The starting design is an antibody Fv that rests on small ribosomal subunit protein bS20 from Chloroflexota through its heavy-chain loops. Every structure and outcome here comes from computation, and no affinity has been measured.

Target: MPSIRSARVSNRRMLRNRSIRRSIRTYRTNAQRAFETGSLDESRTAASLVTRVLDKAARKGVIHPNKAARLKSRIAKKLNSIVS

Starting design: VH: EVKLVESGEGLVKPGGSLKLSCAASGFTFSHKAMSWVRQTPEKRLDWVAYIGYEGSYIYYADTVKGRFTISRDNARNTLYLQMSSLKSEDTAMYYCTRSDPRVSPRVFDVWGTGTTVTVSS VL: DIVMTQSQKFMSTSVGDRVSVTCKASQNIGSYLAWYQQKSGQSPKVVIYSASNRYSGVPDRFTGSGSGTDFTLTISNVQSEDLAEYFCHQHSGFPVTFGGGTKLEIK

Folding the sequences together gives this model.
Amino acid sequence: MPSIRSARVSNRRMLRNRSIRRSIRTYRTNAQRAFETGSLDESRTAASLVTRVLDKAARKGVIHPNKAARLKSRIAKKLNSIVS
Amino acid sequence: EVKLVESGEGLVKPGGSLKLSCAASGFTFSHKAMSWVRQTPEKRLDWVAYIGYEGSYIYYADTVKGRFTISRDNARNTLYLQMSSLKSEDTAMYYCTRSDPRVSPRVFDVWGTGTTVTVSS
Amino acid sequence: DIVMTQSQKFMSTSVGDRVSVTCKASQNIGSYLAWYQQKSGQSPKVVIYSASNRYSGVPDRFTGSGSGTDFTLTISNVQSEDLAEYFCHQHSGFPVTFGGGTKLEIK
């Protein structure tokens, strides 16, 4: 059986990771709303916020750096579509 | 040349239905939000409905909510307005309009030529 | 809904003159105000957005001003082709709303 101390560490890590993943979903949803209904400035701001959250998640090991890079690329492509 | 051309004009009785179409050309339709705006016989301009470029964000004026459905087909460069439960106050010239987020997402920078809907007994 | 009021329904002016069309919002809309021009038999065209920005191709004799609730479209050196109806439009959020229009006649 895992120790009480080992179980507490695993639970804190699980809750932190869930919070970060929920944050990613929230920022991505806000960015898509900005792309579809907002100004160019609002869209740039929302894209920047998603990028920062994705970078934080990769640094903390919540998502793989390759996934963060792929998601950032998708956000950049959507932002570029607004200007064309 | 940027162009929006509406079609589907009609004379309908109250309670009737009608579907309007708008053909877009001269720009990347799938990158622009679109709206329907109507002009009454008294020349009042009323915004009717808005659809984002991917179709995920849709807004309606309260006066048409539940009766009208805005939709788009990005493969065919076409905007639609399905109208049902029509009332005499829906009588108007209906314009297809484009928004550009570089201008403002809620400003209509290109307007079509308009199509007439008349609802009368 | 934000009510947009254009108290003057008709205005008459002469070529070369300066005319101002006014618009009031029922609540503070910041600078989210656009102006449209509609000539007889044509669809509306945007001339000013965000209170003071001229849309591409609009002559510099068209100026927009104001913020909050009180807005003005000024046409200097009025030309005969400026004969049109002018509508204000708040674009601060949905639902967007229009003023009732001001018809400009050129003598």

H: and L: mark the antibody's heavy and light chains, each numbered sequentially, and residues without a prefix belong to the target. CDR-H2 lies against the helix running through Q32 to T37. CDR-H3 covers the following turn, G38 and S39, and reaches L40, I82 and V83, while CDR-H1 meets S81 and S84. This design is the first parent sequence, and a variant replaces its parent only when predicted to bind better.

We begin with H:H31V+H:Y50H+H:G52H. In the parent, H:H31 hydrogen bonds to S81 and S84, H:Y50 bonds to the E36 backbone and leans on T37, and H:G52 grazes E36. The predicted grip on the target loosens sharply, and the variant has no reliable placement. Lost hydrogen bonds or crowding at the former glycine could be responsible.

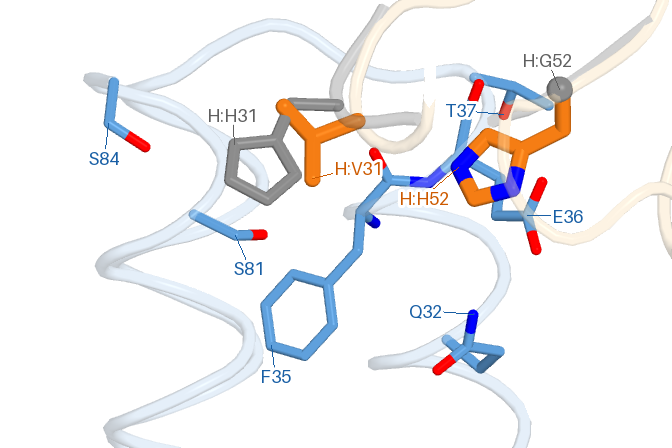
H:H31V and H:G52H overlaid on the parent's pose near E36, S81 and S84, with old side chains gray, new ones orange and target residues blue. Dashes in these pictures mark polar contacts in a single prediction; the description keeps to bonds found in a majority of the models.

Next, H:Y57S changes a CDR-H2 ring that lies across Q32, R33, E36 and T37. Against the parent sequence, it likely loses on binding. Its position on the target is uncertain, but serine is probably too small to cover that helix face.

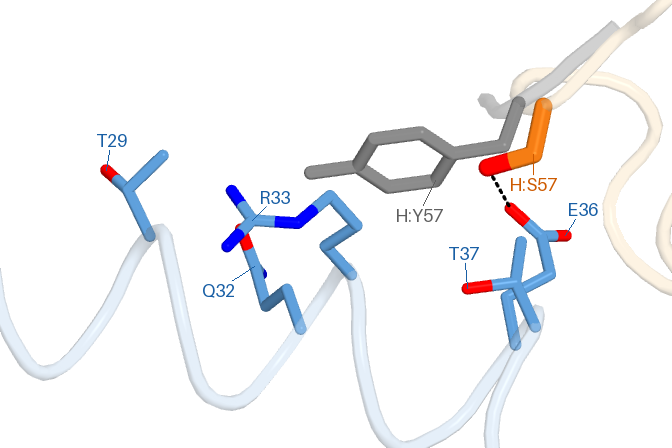
H:Y57S beside Q32, R33, E36 and T37.

H:Y59H+H:R106N alters two neighbors of T37: the tyrosine rests against it and the arginine hydrogen bonds to its backbone. With these mutations, binding is likely to be much poorer. No trustworthy model emerges, though the shorter side chains may both fall short of T37.

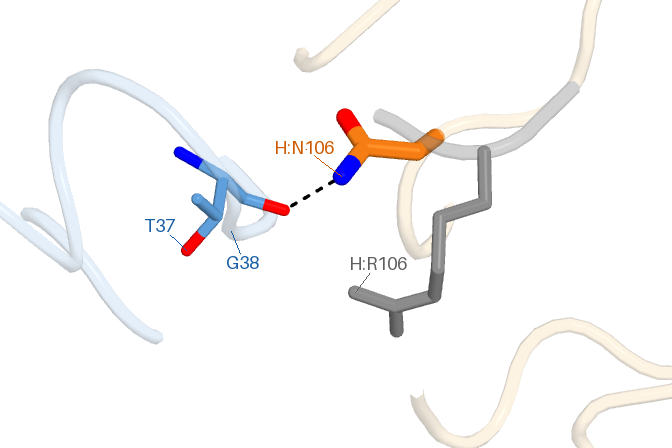
H:R106N near T37 and G38.

In H:E54N+H:D100L+H:P105H, the glutamate being replaced forms a salt bridge with K78 and contacts Q32 and E36. The aspartate skims I82, and the proline sits over T37, G38 and S39. Our calculations indicate that the combination strongly disfavors complex formation. It removes two charges and changes the constraints on CDR-H3, and without a dependable structure we cannot separate those effects.

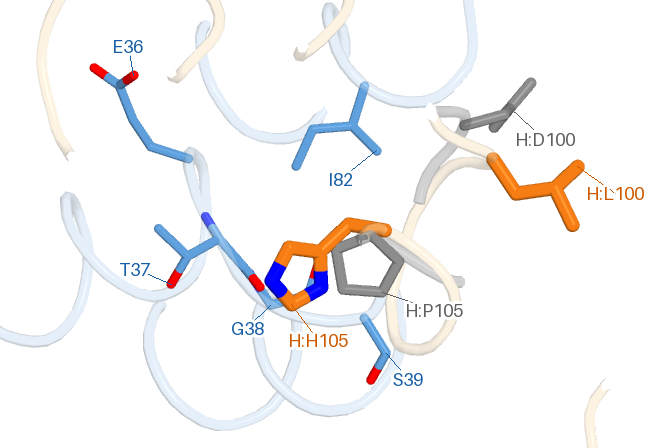
H:P105H and H:D100L overlaid on the parent's pose near T37, G38, S39 and I82.

H:G55F+H:Y57W+H:Y59E reworks CDR-H2, where the glycine brushes E36 and the tyrosines cover the helix and T37. The modelled grip weakens greatly, leaving the docking unresolved. Two bulkier residues may crowd the loop, and the new acid may be unwelcome near E36.

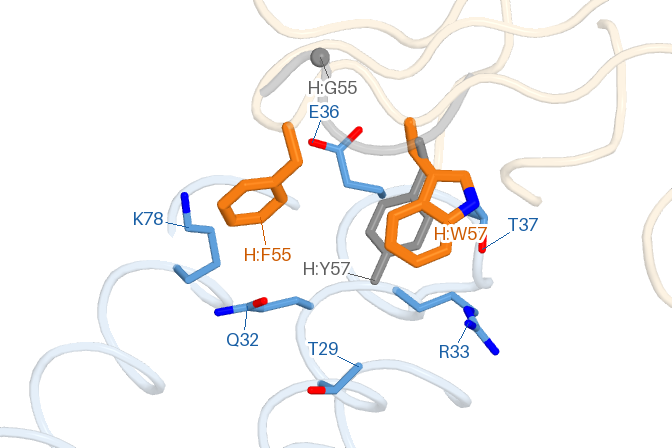
H:Y57W and H:G55F near Q32, R33, E36 and K78.

H:E54Q removes the charge from a residue that pairs with K78 but also sits close to the like-charged E36. Compared with its parent, this variant is predicted to bind less well. There is no firm pose to inspect, but the attraction to K78 may outweigh the repulsion from E36.

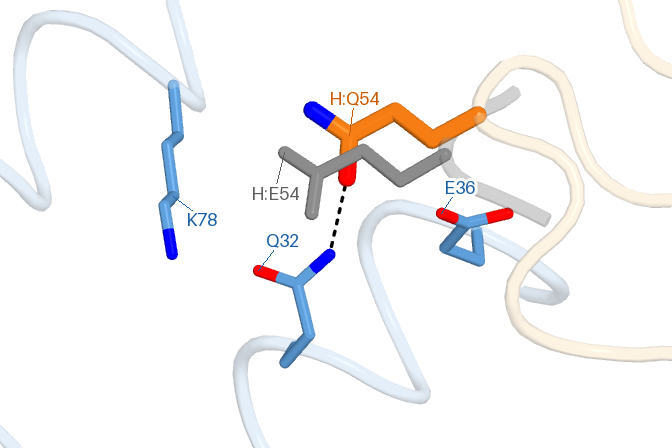
H:E54Q with Q32, E36 and K78.

H:Y57D+H:Y59P+H:R102Q replaces both helix-facing tyrosines and an arginine that touches L40 and V83 and bonds to the V83 backbone. Binding is expected to be far poorer, and the model cannot settle on a complex. Stripping large side chains from both sides of the interface plausibly leaves too little contact.

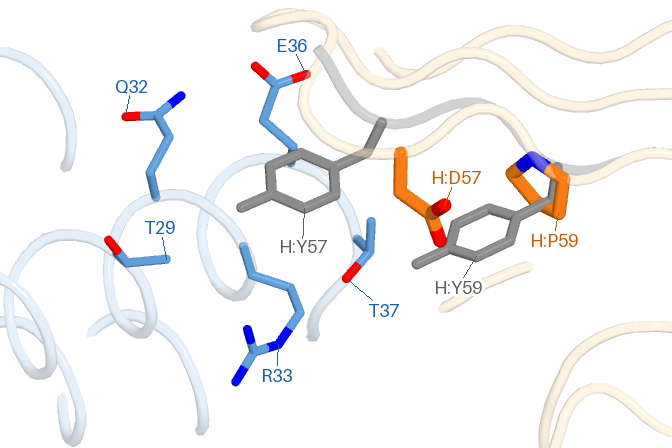
H:Y57D and H:Y59P overlaid on the parent's pose beside R33, E36 and T37.

H:P105N changes only the CDR-H3 proline over T37, G38 and S39. The calculations say it favors complex formation. The asparagine hydrogen bonds to the backbone of F35, E36 and G38, and its own main chain also bonds to G38. A helix end exposes carbonyls, and asparagine can likely satisfy them where proline has no donor to offer. H:S104 now meets S39 and L:Y32 bonds to D41, while H:H31 gives up its hydrogen bonds. This variant becomes the parent sequence.

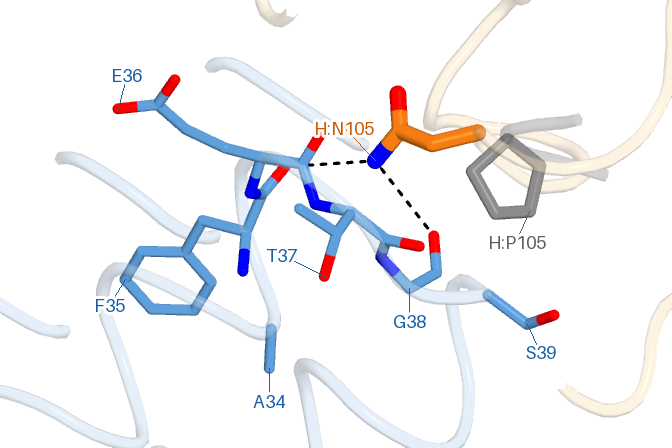
H:P105N beside F35, E36, T37 and G38.

H:Y50F+H:S104D removes the hydroxyl that bonds to the E36 backbone and puts an acid in place of the serine on S39. The predicted grip tightens. H:F50 still rests on T37 and H:D104 on S39, while H:Y53 regains contact with F35 and H:Y57 with Q32. Several hydrogen bonds disappear, including that from H:N105 to E36, so improved packing may explain the gain, though neither mutation can claim it alone. Both are carried forward.

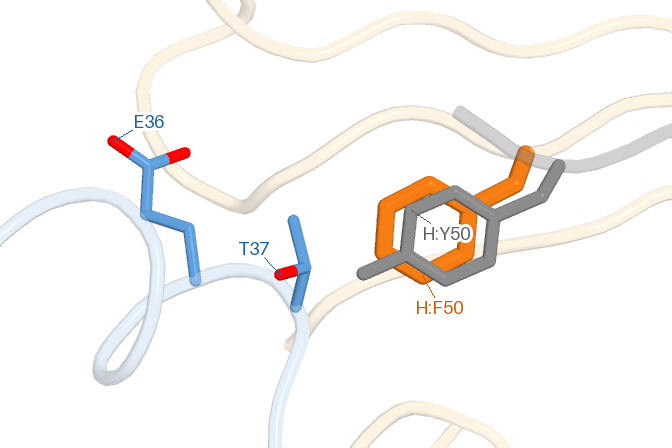
H:Y50F next to E36 and T37.

H:Y53W+H:Y57F+H:V103S changes the ring that bonds to Q32 and touches F35 and E36, the ring across the helix, and a valine at the fringe of S39 and L40. Against the parent sequence, it likely wins on binding. H:W53 drops the Q32 bond but spans F35 and I82, H:F57 keeps the tyrosine's contacts, and H:S103 makes a main-chain bond to L40. Broader nonpolar coverage and a better-seated CDR-H3 may both contribute. All three join the parent sequence.

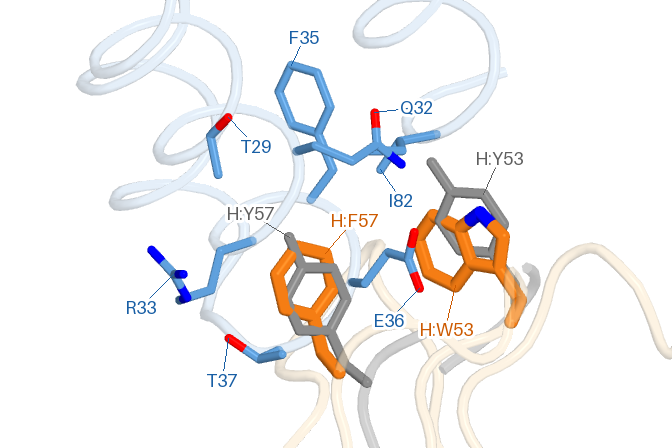
H:Y57F and H:Y53W against Q32, R33, F35, E36, T37 and I82.

H:F57Y restores the hydroxyl to the ring lying over Q32, R33, E36 and T37. Binding is likely to be poorer. The tyrosine loses touch with Q32 and gains no hydrogen bond, suggesting that its hydroxyl costs something here and returns little.

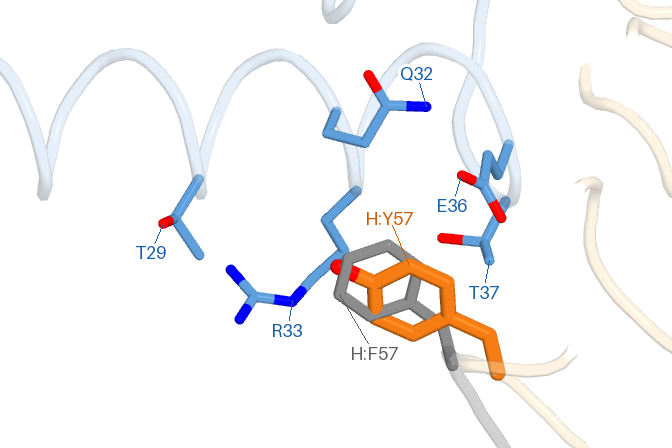
H:F57Y along Q32, R33, E36 and T37.

H:F50Y+H:P101W changes the phenylalanine on T37 and the CDR-H3 proline against I82. Our calculations indicate that the pair heavily disfavors the complex, and no credible arrangement results. Tryptophan is much the larger change and may not fit beside I82.

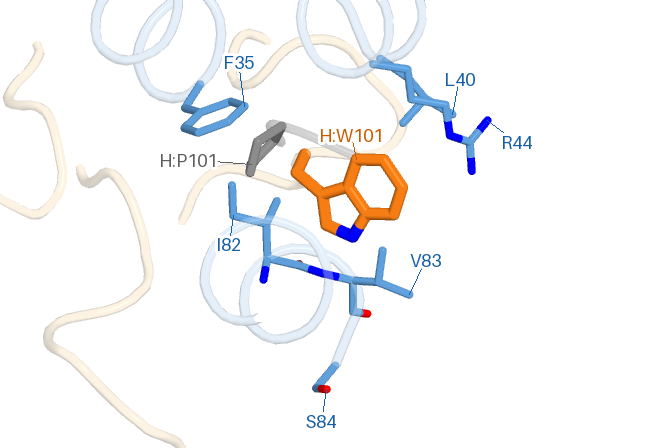
H:P101W near F35, L40, I82 and V83.

H:P101A puts a small residue at that same I82 contact. The predicted grip neither tightens nor loosens. Alanine still touches I82, although H:R106 loses its bond to the T37 backbone. The proline ring appears dispensable, but the parent stays.

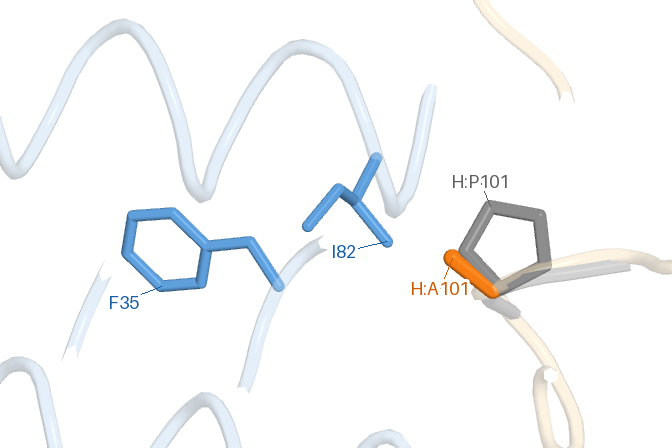
H:P101A with F35 and I82.

H:F57D+H:N105K replaces the ring on the helix face and the asparagine bonded to its end. Against the parent sequence, this likely loses by a wide margin. The pose is indeterminate, but aspartate would bring a negative charge toward E36, and lysine is unlikely to reproduce the compact backbone bonding.

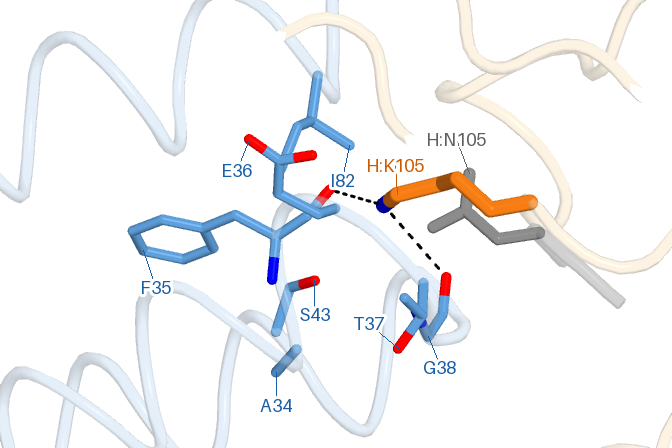
H:N105K near F35, E36, T37 and G38.

H:A33S+H:F50Y adds hydroxyls to a CDR-H1 alanine just within reach of E36 and to the ring on T37. Binding is likely to be comparable. Both residues now bond to the E36 backbone, while L:Y32 loses a bond to E42. The new bonds may only repay the cost of displacing water, and the parent is unchanged. That H:Y50 is tolerated here also points to H:P101W as the earlier problem.

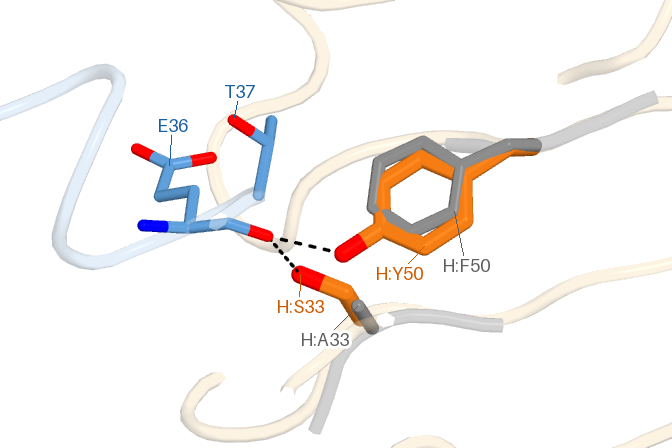
H:F50Y and H:A33S beside E36 and T37.

H:W53Y+H:F57Y+L:F94Y puts tyrosine at the tryptophan spanning F35 and I82, the ring across the helix, and a CDR-L3 residue that grazes T37. The calculations strongly disfavor this complex relative to the parent. H:Y53 misses I82, H:Y57 keeps its helix contacts, and L:Y94 finds no lasting partner. Hydrogen bonds from H:S103, H:R106 and L:Y32 vanish too, suggesting a wider loosening.

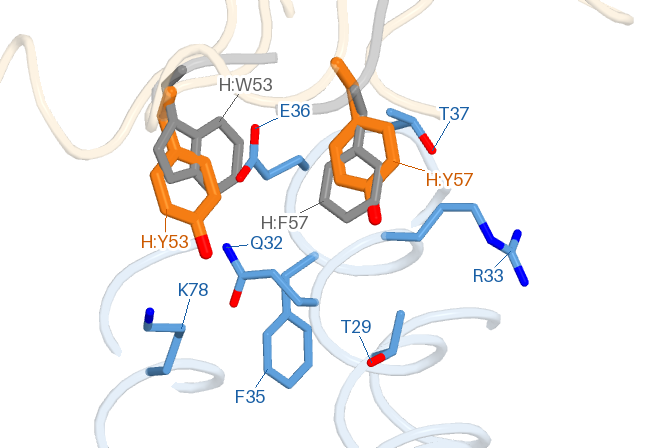
H:F57Y and H:W53Y near Q32, R33, F35, E36 and T37.

H:W53Y+H:F57Y+H:P101I pairs the same heavy-chain tyrosines with a change to the proline on I82. The modelled grip stays about the same. H:I101 contacts F35, I82 and V83 and takes over the main-chain bond to L40 from H:S103. H:Y53 reaches Q32 and I82, and H:H31 returns to S81. Isoleucine may compensate for the tyrosines, though leaving L:F94 intact could also matter. The parent is retained.

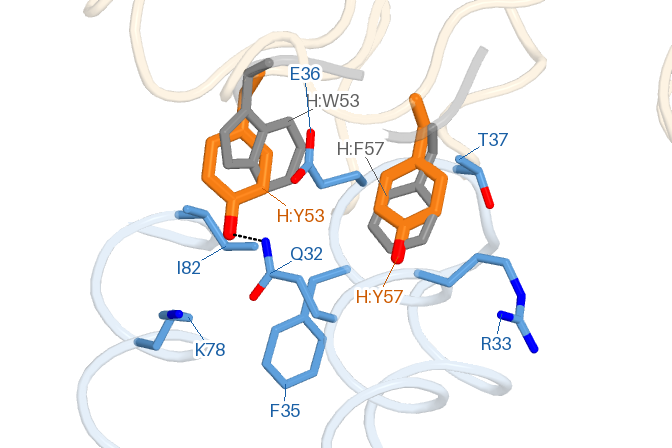
H:W53Y and H:F57Y near Q32, F35, E36, T37 and I82.

The best design carries H:Y50F+H:Y53W+H:Y57F+H:V103S+H:S104D+H:P105N. It has a confidently modelled interface and is predicted to bind far better than the start.

Best design: VH: EVKLVESGEGLVKPGGSLKLSCAASGFTFSHKAMSWVRQTPEKRLDWVAFIGWEGSFIYYADTVKGRFTISRDNARNTLYLQMSSLKSEDTAMYYCTRSDPRSDNRVFDVWGTGTTVTVSS VL: DIVMTQSQKFMSTSVGDRVSVTCKASQNIGSYLAWYQQKSGQSPKVVIYSASNRYSGVPDRFTGSGSGTDFTLTISNVQSEDLAEYFCHQHSGFPVTFGGGTKLEIK

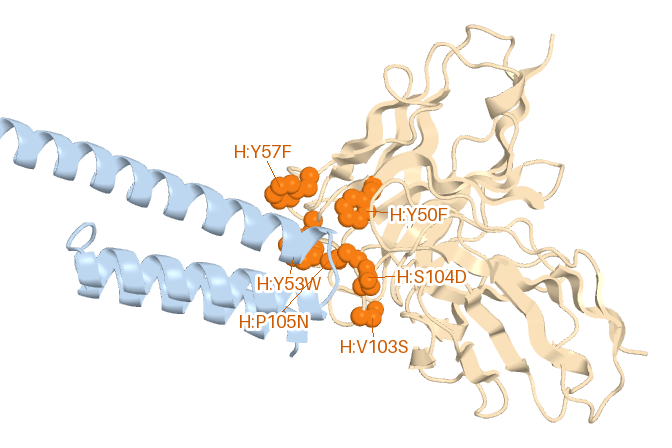
The whole complex, with the target pale blue, the binder pale orange and side chains that differ from the start as orange spheres.

For this target, the predictions favor aromatic cover on the helix and hydrogen bonds at its end. H:57 does best with phenylalanine across Q32, R33, E36 and T37. H:53 suits a ring that reaches both F35 and I82, and H:50 accepts phenylalanine or tyrosine on T37. Asparagine at H:105 gives the clearest single gain in predicted binding, addressing the backbone from F35 to G38. Nearby, H:S103 bonds to L40, H:D104 rests on S39, H:R102 covers I82 and V83, and H:R106 holds T37 and pairs with E42. H:101 tolerates proline, alanine and, in one combination, isoleucine against I82.

The predictions argue against shrinking H:57 and, less directly, against an acid there, tryptophan at H:101 or lysine at H:105. They also favor keeping H:E54, although its K78 salt bridge is absent from the best model. Extra hydroxyls bring no predicted benefit simply because they can form hydrogen bonds.